# Designing a minibinder against a Bacteroidota muconolactone isomerase domain

The target is a muconolactone isomerase domain-containing protein from Bacteroidota.

Target sequence: MKRVQVNIINYLNKITNLQELMPKEFAVVGQWKEQGILEHLYVKDDNTGAFLVFKDTDEARVKELISTLPMFKYFDNVVYSSTEMQF

Starting binder sequence: NALIARLRRYIRIYRWMIRSLRRQIRALRARGGGNEERIAFLEMLLRAFMSERYETLEEAAELEGTTVEEVEEEDEEEED

Here is the predicted structure of the unmutated complex.
């Protein structure tokens, strides 16, 4: 089964309005979870971003979704990987 | 009403995040020292989600002509 893996590099300690932005960001991500297109979200323990796993979609659609995030303009880098789930 | 449905969705999502953050903080505190900076960061996020959830509850209550307590009670009843 196909998955699109997303590695967001985002140095959260450099964002001055993080308290305002983080709930708005998670409202969007949570909606993706409820819609079933987002399978997993992992927040990195070192506050440098997140990993997301999307299902039932392609890389182009995922790039579109990620670009709608409130914090997108603060991302230092985003790496997309199209993958095939083995187990 | 589309706006009310959106607000109630946000209230639910913020509840999930608050629960997750509380679990993480408890786990780190149980492991003992050396996690103070991580705990402080998670507590900052917890306050942000709690504040935003409460504001969203107030907005939903106002639009629905009811109270924050009623909206919160209904949100908790929707949990599976």
């Amino acid at each position: 089964m196909k998955r699109v893996q997303v590695n967001i590099i985002n140095y959260l300690n450099k964002i001055t309005n993080l308290q305002e932005l983080m709930p708005k960001e998670f409202a969007v991500v949570g909606q993706w979870k409820e819609q079933g297109i987002l399978e997993h979200l992992y927040v990195k323990d070192d506050n440098t971003g997140a990993f997301l796993v999307f299902k039932d979609t392609d890389e182009a659609r995922v790039k579109e979704l990620i670009s709608t995030l409130p914090m997108f303009k603060y991302f230092d880098n985003v790496v997309y990987s199209s993958t095939e789930m083995q187990f | 009403n589309a706006l009310i449905a959106r607000l109630r969705r946000y209230i639910r999502i913020y509840r999930w995040m608050i629960r997750s953050l509380r679990r993480q903080i408890r786990a780190l505190r149980a492991r003992g020292g050396g996690n103070e900076e991580r705990i402080a960061f998670l507590e900052m996020l917890l306050r942000a989600f709690m504040s935003e959830r409460y504001e969203t509850l107030e907005e939903a209550a106002e639009l629905e002509g009811t109270t924050v307590e009623e909206v919160e009670e209904e949100d908790e009843e929707e949990e599976d």

All structures and effects described here are computed predictions, plausible but not checked by experiment.

## The contact face of binder helix 2

The first mutant of the starting baseline is I13M+F41L+F49L+E52Q. On the binder's helix 1, I13 rests against target A27 and G30. On helix 2, F41 contacts target L12, L18 and N47, F49 covers M22, P23 and F26, and E52 meets P23. The modelled interface deteriorates sharply, and the binder can no longer be placed reliably. Leucine may be too small to replace the two aromatic rings, though no single mutation can be blamed.

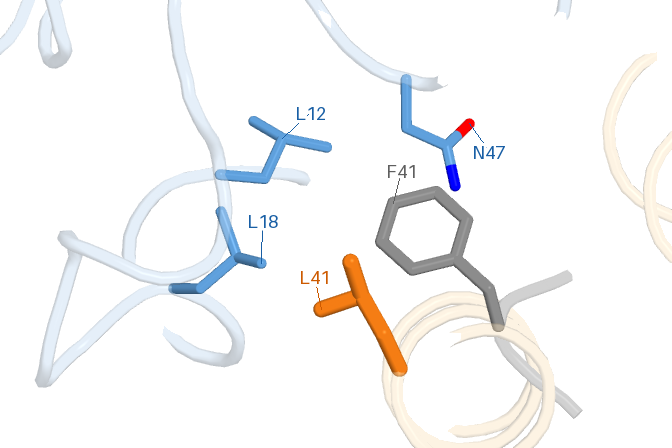
F41L beside target L12, L18 and N47, with the old side chain in gray, the new one in orange and target residues in blue. These views use one predicted model apiece and draw its polar contacts as dashes; the text follows the consensus of the predictions, so the two can differ.

Next is R38S+M44Q, both on helix 2. Binder R38 lies against target D45 and hydrogen-bonds to N47, while binder M44 leans on target Q19. Again there is a large deterioration, with no trustworthy model of the complex. Serine probably cannot reach the target loop as arginine does, and the more polar glutamine may add to the loss.

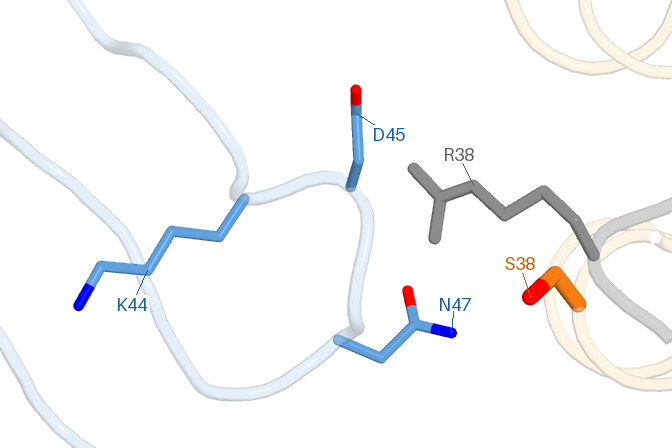
R38S with target K44, D45 and N47.

F41S+L45E+A48S+F49I changes both phenylalanines, along with L45, which touches target M22, and A48, which touches target Q19. The modelled interface deteriorates severely and the binding position becomes uncertain. Removing both rings while putting a charge beside a methionine plausibly spoils the hydrophobic face.

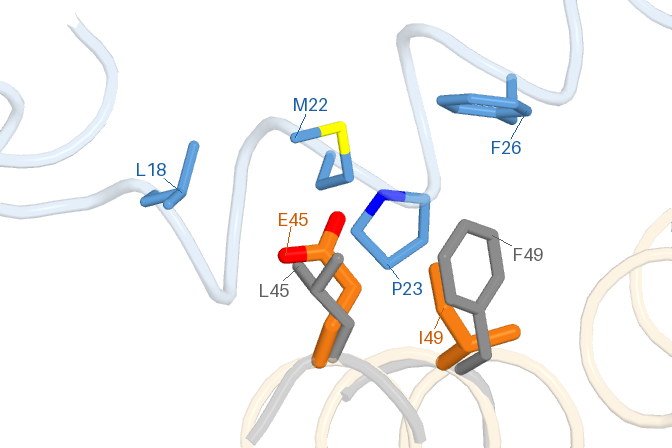
F49I and L45E, overlaid on the baseline complex, with target L18, M22, P23 and F26.

## Binder helix 1 along target A27

Y10M replaces a binder tyrosine that rests on target A27. The modelled interface is essentially unchanged, so the baseline stays. Methionine keeps that contact, and binder Y14 gains a hydrogen bond to the backbone of target P23. Position 10 apparently needs neither the ring nor its hydroxyl.

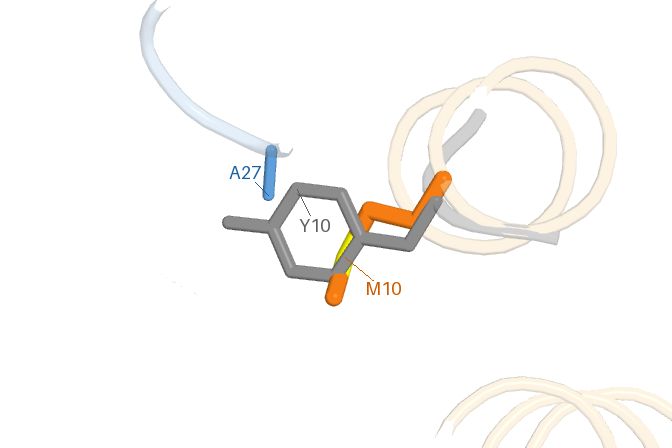
Y10M next to target A27.

One helical turn along, Y14D swaps out a tyrosine that spans target P23 and A27. This time the modelled interface deteriorates. The aspartate makes no lasting contact with the target, so the likely cost is the nonpolar surface that the ring covered.

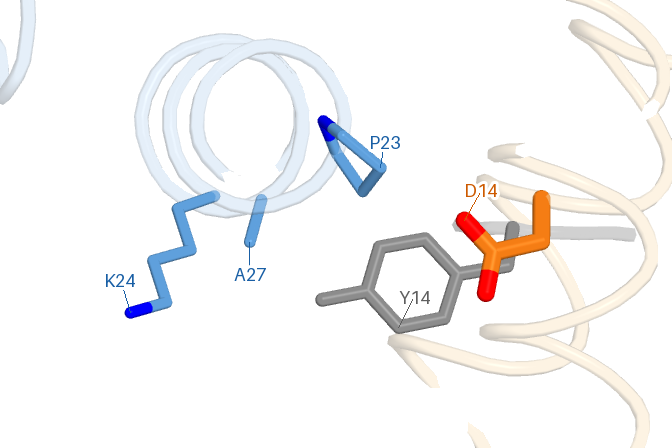
Y14D with target P23, K24 and A27.

The same mutation returns in I13V+Y14D+R47E+A48G. In the baseline, binder I13 sits against target A27 and G30, A48 meets Q19, and R47 has no consistent partner. The modelled interface improves, and all four mutations enter the baseline.

V13 now contacts target F26 and G30. The other new residues only graze the target: D14 at P23, E47 at Q19, and G48 at both. The backbone of binder M44 also gains a hydrogen bond to Q19. Smaller side chains may let the helices settle closer. Since Y14D is unfavorable alone, its companions presumably offset or alter its effect, but none can be singled out.

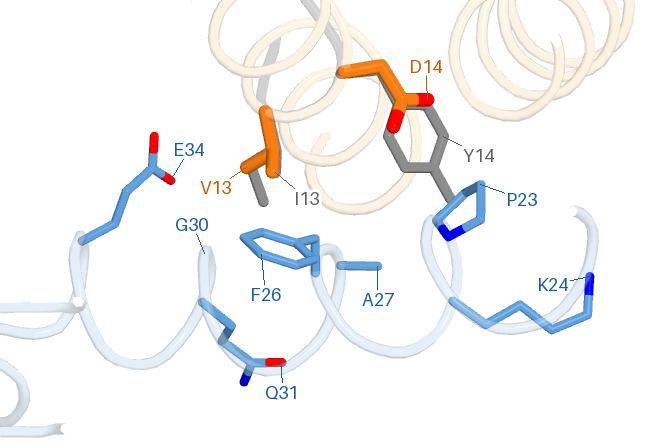
I13V and Y14D along the target helix, including P23, F26, A27 and G30.

## Contacts with target E34, A27 and the D45 loop

R9E reverses the charge of a helix 1 arginine that lies against target Q31 and E34. The result is a steep deterioration of the modelled interface, with no dependable placement of the binder. A likely reason is that target E34 now faces a repelling carboxylate where it had a complementary positive charge.

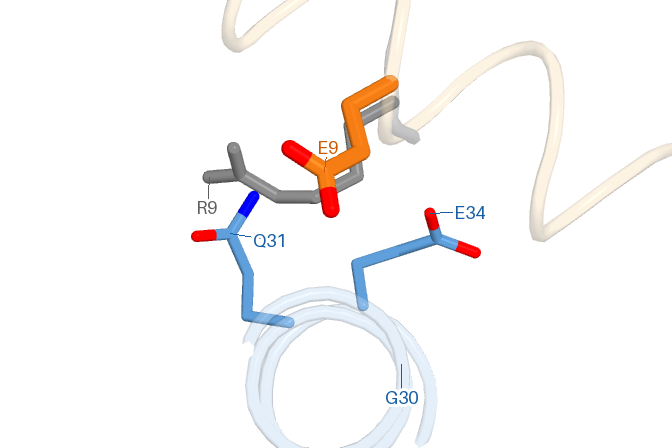
R9E near target G30, Q31 and E34.

Y10L+D14Y+R38K+M44L spans both helices. Binder Y10 touches target A27, D14 skims P23, and M44 contacts Q19 through both side chain and backbone. R38 lies along target D45, forms a salt bridge with it, and hydrogen-bonds to its backbone and to N47. The modelled interface deteriorates with this combination.

L10 and L44 keep the old contacts, and the restored Y14 rests on P23 and hydrogen-bonds to its backbone. K38, however, retains only the bond to the D45 backbone. That makes it the leading suspect, since lysine cannot spread hydrogen bonds across several partners as well as arginine, but the mutation is not isolated.

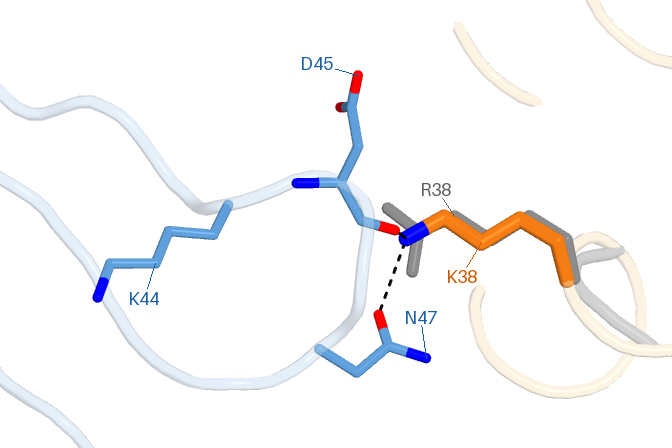
R38K with target K44, D45 and N47.

F41I changes only the binder ring that sits among target L12, L18 and N47. The modelled interface deteriorates drastically, leaving no credible bound arrangement. Hydrophobicity alone is evidently not enough. Isoleucine is shorter and branches next to the backbone, so it probably cannot fill the space a flat phenyl ring does.

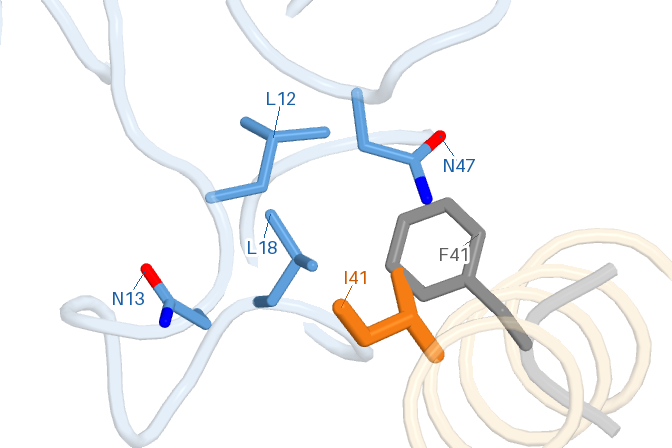
F41I among target L12, N13, L18 and N47.

Y10N puts a small polar residue in place of the binder tyrosine on target A27. Here the modelled interface improves, and N10 joins the baseline. The asparagine makes only glancing contact with A27, so new contacts do not explain the gain. Together with the methionine result, it suggests that covering A27 from this position is worth little.

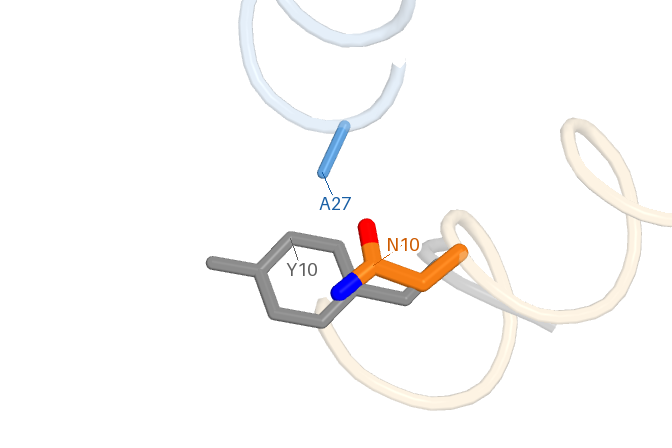
Y10N next to target A27.

In R9H+E47Q, the binder arginine being replaced contacts target Q31 and E34 and, in this baseline, forms a salt bridge with E34. Binder E47 just brushes target Q19. A large deterioration of the modelled interface follows.

H9 touches G30 and E34 and hydrogen-bonds to E34 and the G30 backbone, while Q47 still brushes Q19. Binder R6 picks up target Q31, and binder E52 pairs with target K24. But the salt bridge from position 9 is gone, R38 loses its packing and salt bridge with D45, and M44 loses its hydrogen bond to Q19. The shorter, mostly neutral histidine may shift the whole binder, trading useful contacts for poorer ones.

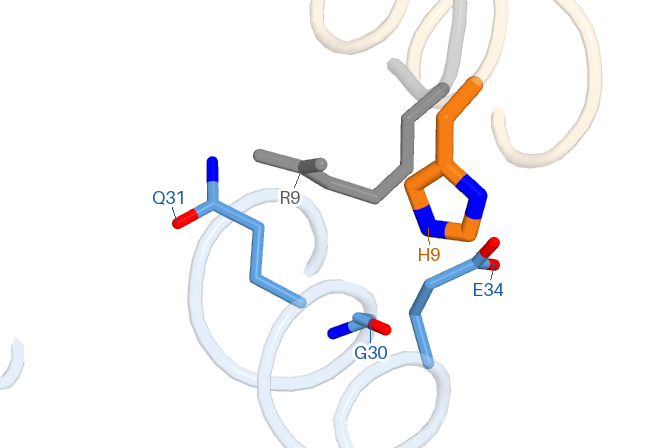
R9H with target G30, Q31 and E34.

## Binder helix 2 over target Q19 and M22

G48L adds a branched side chain where the binder's glycine lightly touches target Q19 and P23. The modelled interface deteriorates badly, and no convincing complex emerges. The helices probably pass too close here for leucine, which fits with alanine and glycine both being accommodated.

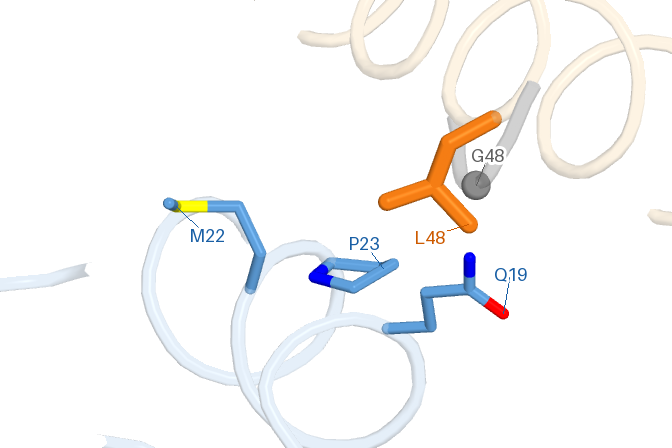
G48L facing target Q19, M22 and P23.

M44F+L45Q+F49Y+E52T reworks the surrounding positions. Binder M44 holds target Q19, L45 contacts L18 and M22, F49 covers M22, P23 and F26, and E52 touches P23. This too brings a major deterioration, with the binder's position left unresolved. Glutamine and the tyrosine hydroxyl would bring polar groups into a greasy patch, and F44 may crowd Q19, but their effects cannot be separated.

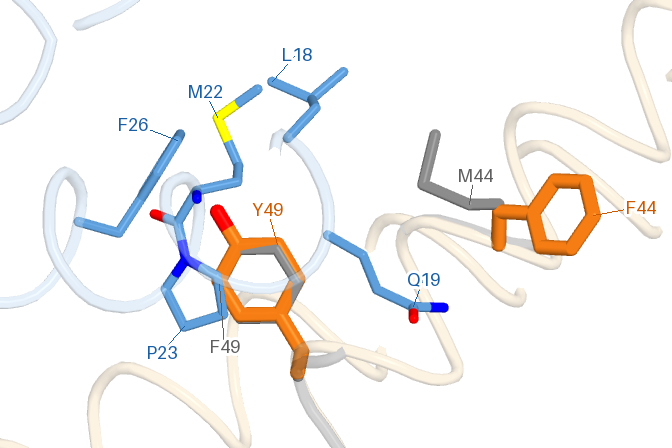
F49Y and M44F, overlaid on the baseline complex, with target L18, Q19, M22, P23 and F26.

## The acidic target residues E34 and D45

R9F+R38K replaces two binder arginines, which form salt bridges with target E34 and D45 respectively. The modelled interface deteriorates greatly. F9 lies against G30, Q31 and E34 but offers no charge, and K38 hardly reaches D45. Binder V13 also loses target F26, while binder E52 gains a salt bridge with target K24. Losing both arginine pairings probably outweighs what is gained.

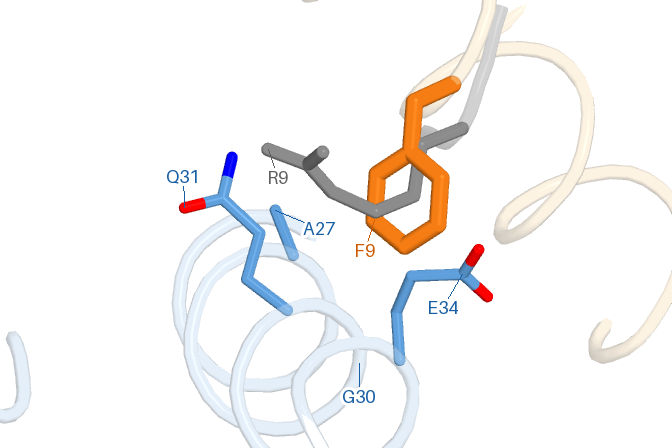
R9F with target A27, G30, Q31 and E34.

R9H+D14F+M17A+E52D again alters the binder's partner for target Q31 and E34. Of the other binder residues, D14 grazes target P23, M17 rests on F26 and E52 contacts P23. Once more the modelled interface deteriorates heavily.

H9 touches only G30, and binder R38 loses its packing and salt bridge with target D45, as in the other R9H mutant. F14 covers P23 and A27, A17 still meets F26, and D52 keeps P23 while pairing with K24. The repeated pattern points toward R9H, though shortening M17 may also matter.

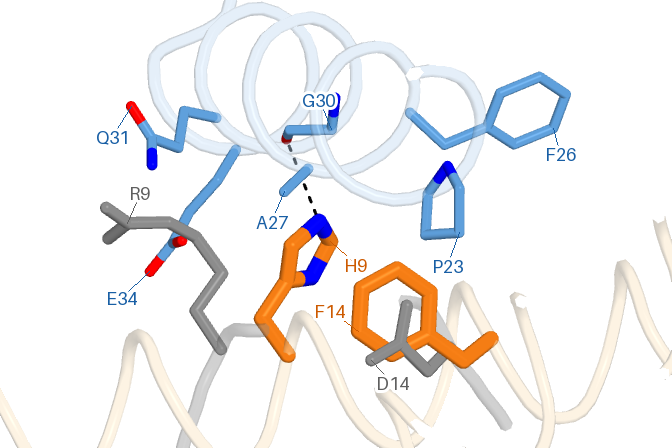
R9H and D14F along the target helix, including P23, A27, G30 and E34.

## Around target P23 and A27

E52H+E76D changes the binder glutamate against target P23 and a helix 3 glutamate with no regular target contact. The modelled interface improves, and both mutations are carried forward. H52 still lies on P23, and D76 has no steady partner either. An imidazole ring may suit the proline's nonpolar surface better than a carboxylate does. Location makes E52H the likelier contributor, but it is not tested alone.

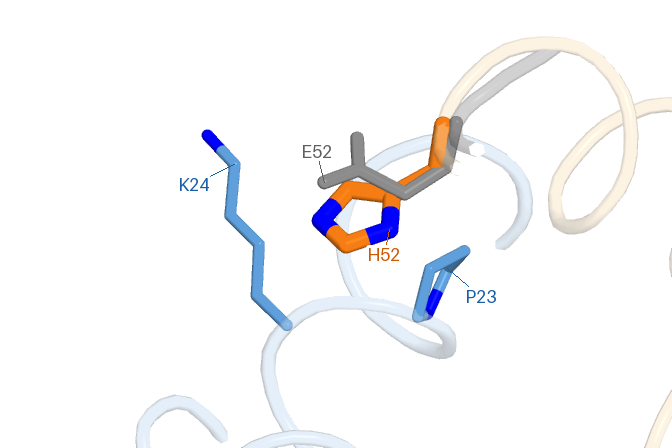
E52H beside target P23 and K24.

N10D+F49L alters the binder asparagine that skims target A27 and the phenylalanine that spans target M22, P23 and F26. The deterioration in the modelled interface is large. D10 skims A27 just as before, whereas L49 keeps only P23. Leucine seems too small to reach M22 and F26 as well.

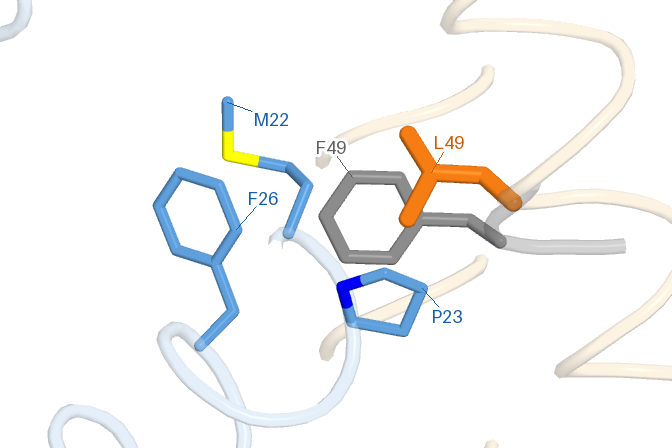
F49L with target M22, P23 and F26.

N10D+E58R pairs the same mutation near target A27 with one at binder E58, a helix 2 residue with no stable target contact. The modelled interface holds about level, and the baseline is kept. D10 again grazes A27, and R58 finds no lasting partner. Unless E58R masks a cost, aspartate is tolerated at position 10, which points to F49L as the cause of the previous mutant's loss.

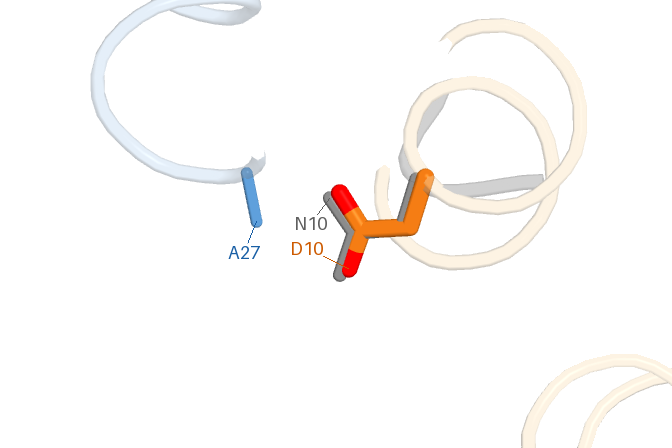
N10D next to target A27.

## The complete interface

The best design overall carries Y10N+I13V+Y14D+R47E+A48G+E52H+E76D. Its modelled interface is greatly improved over the start and is predicted with confidence.

Final binder sequence: NALIARLRRNIRVDRWMIRSLRRQIRALRARGGGNEERIAFLEMLLEGFMSHRYETLEEAAELEGTTVEEVEEEDDEEED

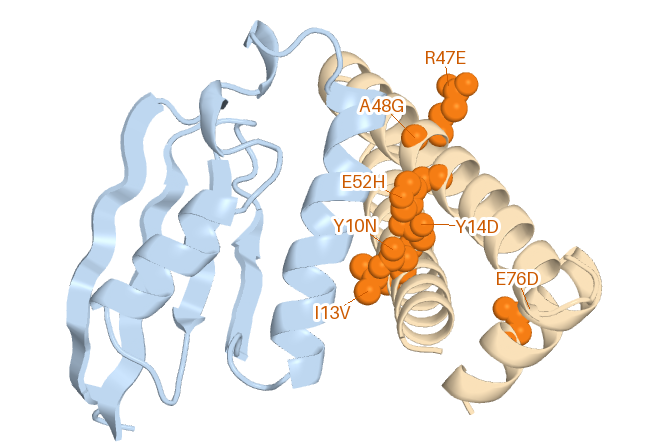
The final complex, with the target in pale blue, the binder in pale orange and side chains that differ from the start as orange spheres.

The predictions favor a hydrophobic face on binder helix 2, built around two phenylalanines. F41 sits against target L12, L18 and N47, and F49 spans target M22, P23 and F26. Both appear to need the ring, as aliphatic substitutes fare poorly. Binder L45 adds contact with target L18 and M22, while V13 and M17 meet target F26 from helix 1.

Around that core, the models favor arginines. Binder R9 lies against target Q31 and E34, R12 forms a salt bridge with E34, and R38 hydrogen-bonds to N47 and the D45 backbone. Every mutant that replaces R9 or R38 is predicted to be worse, even with lysine at 38, although only R9E is tested alone.

Binder position 48 is best kept tiny, with M44 nearby hydrogen-bonding through its backbone to target Q19. Position 10 does well with a small polar residue, and histidine is a good candidate at 52, against target P23. D14 is supported only alongside its companion mutations.

The changes to avoid, according to these predictions, are shrinking either phenylalanine, adding bulk at 48, placing an acid opposite target E34, and probably putting polar groups into the hydrophobic face. New contacts are no guarantee either: every mutant that gains a salt bridge to target K24 loses other contacts and is predicted to be much worse.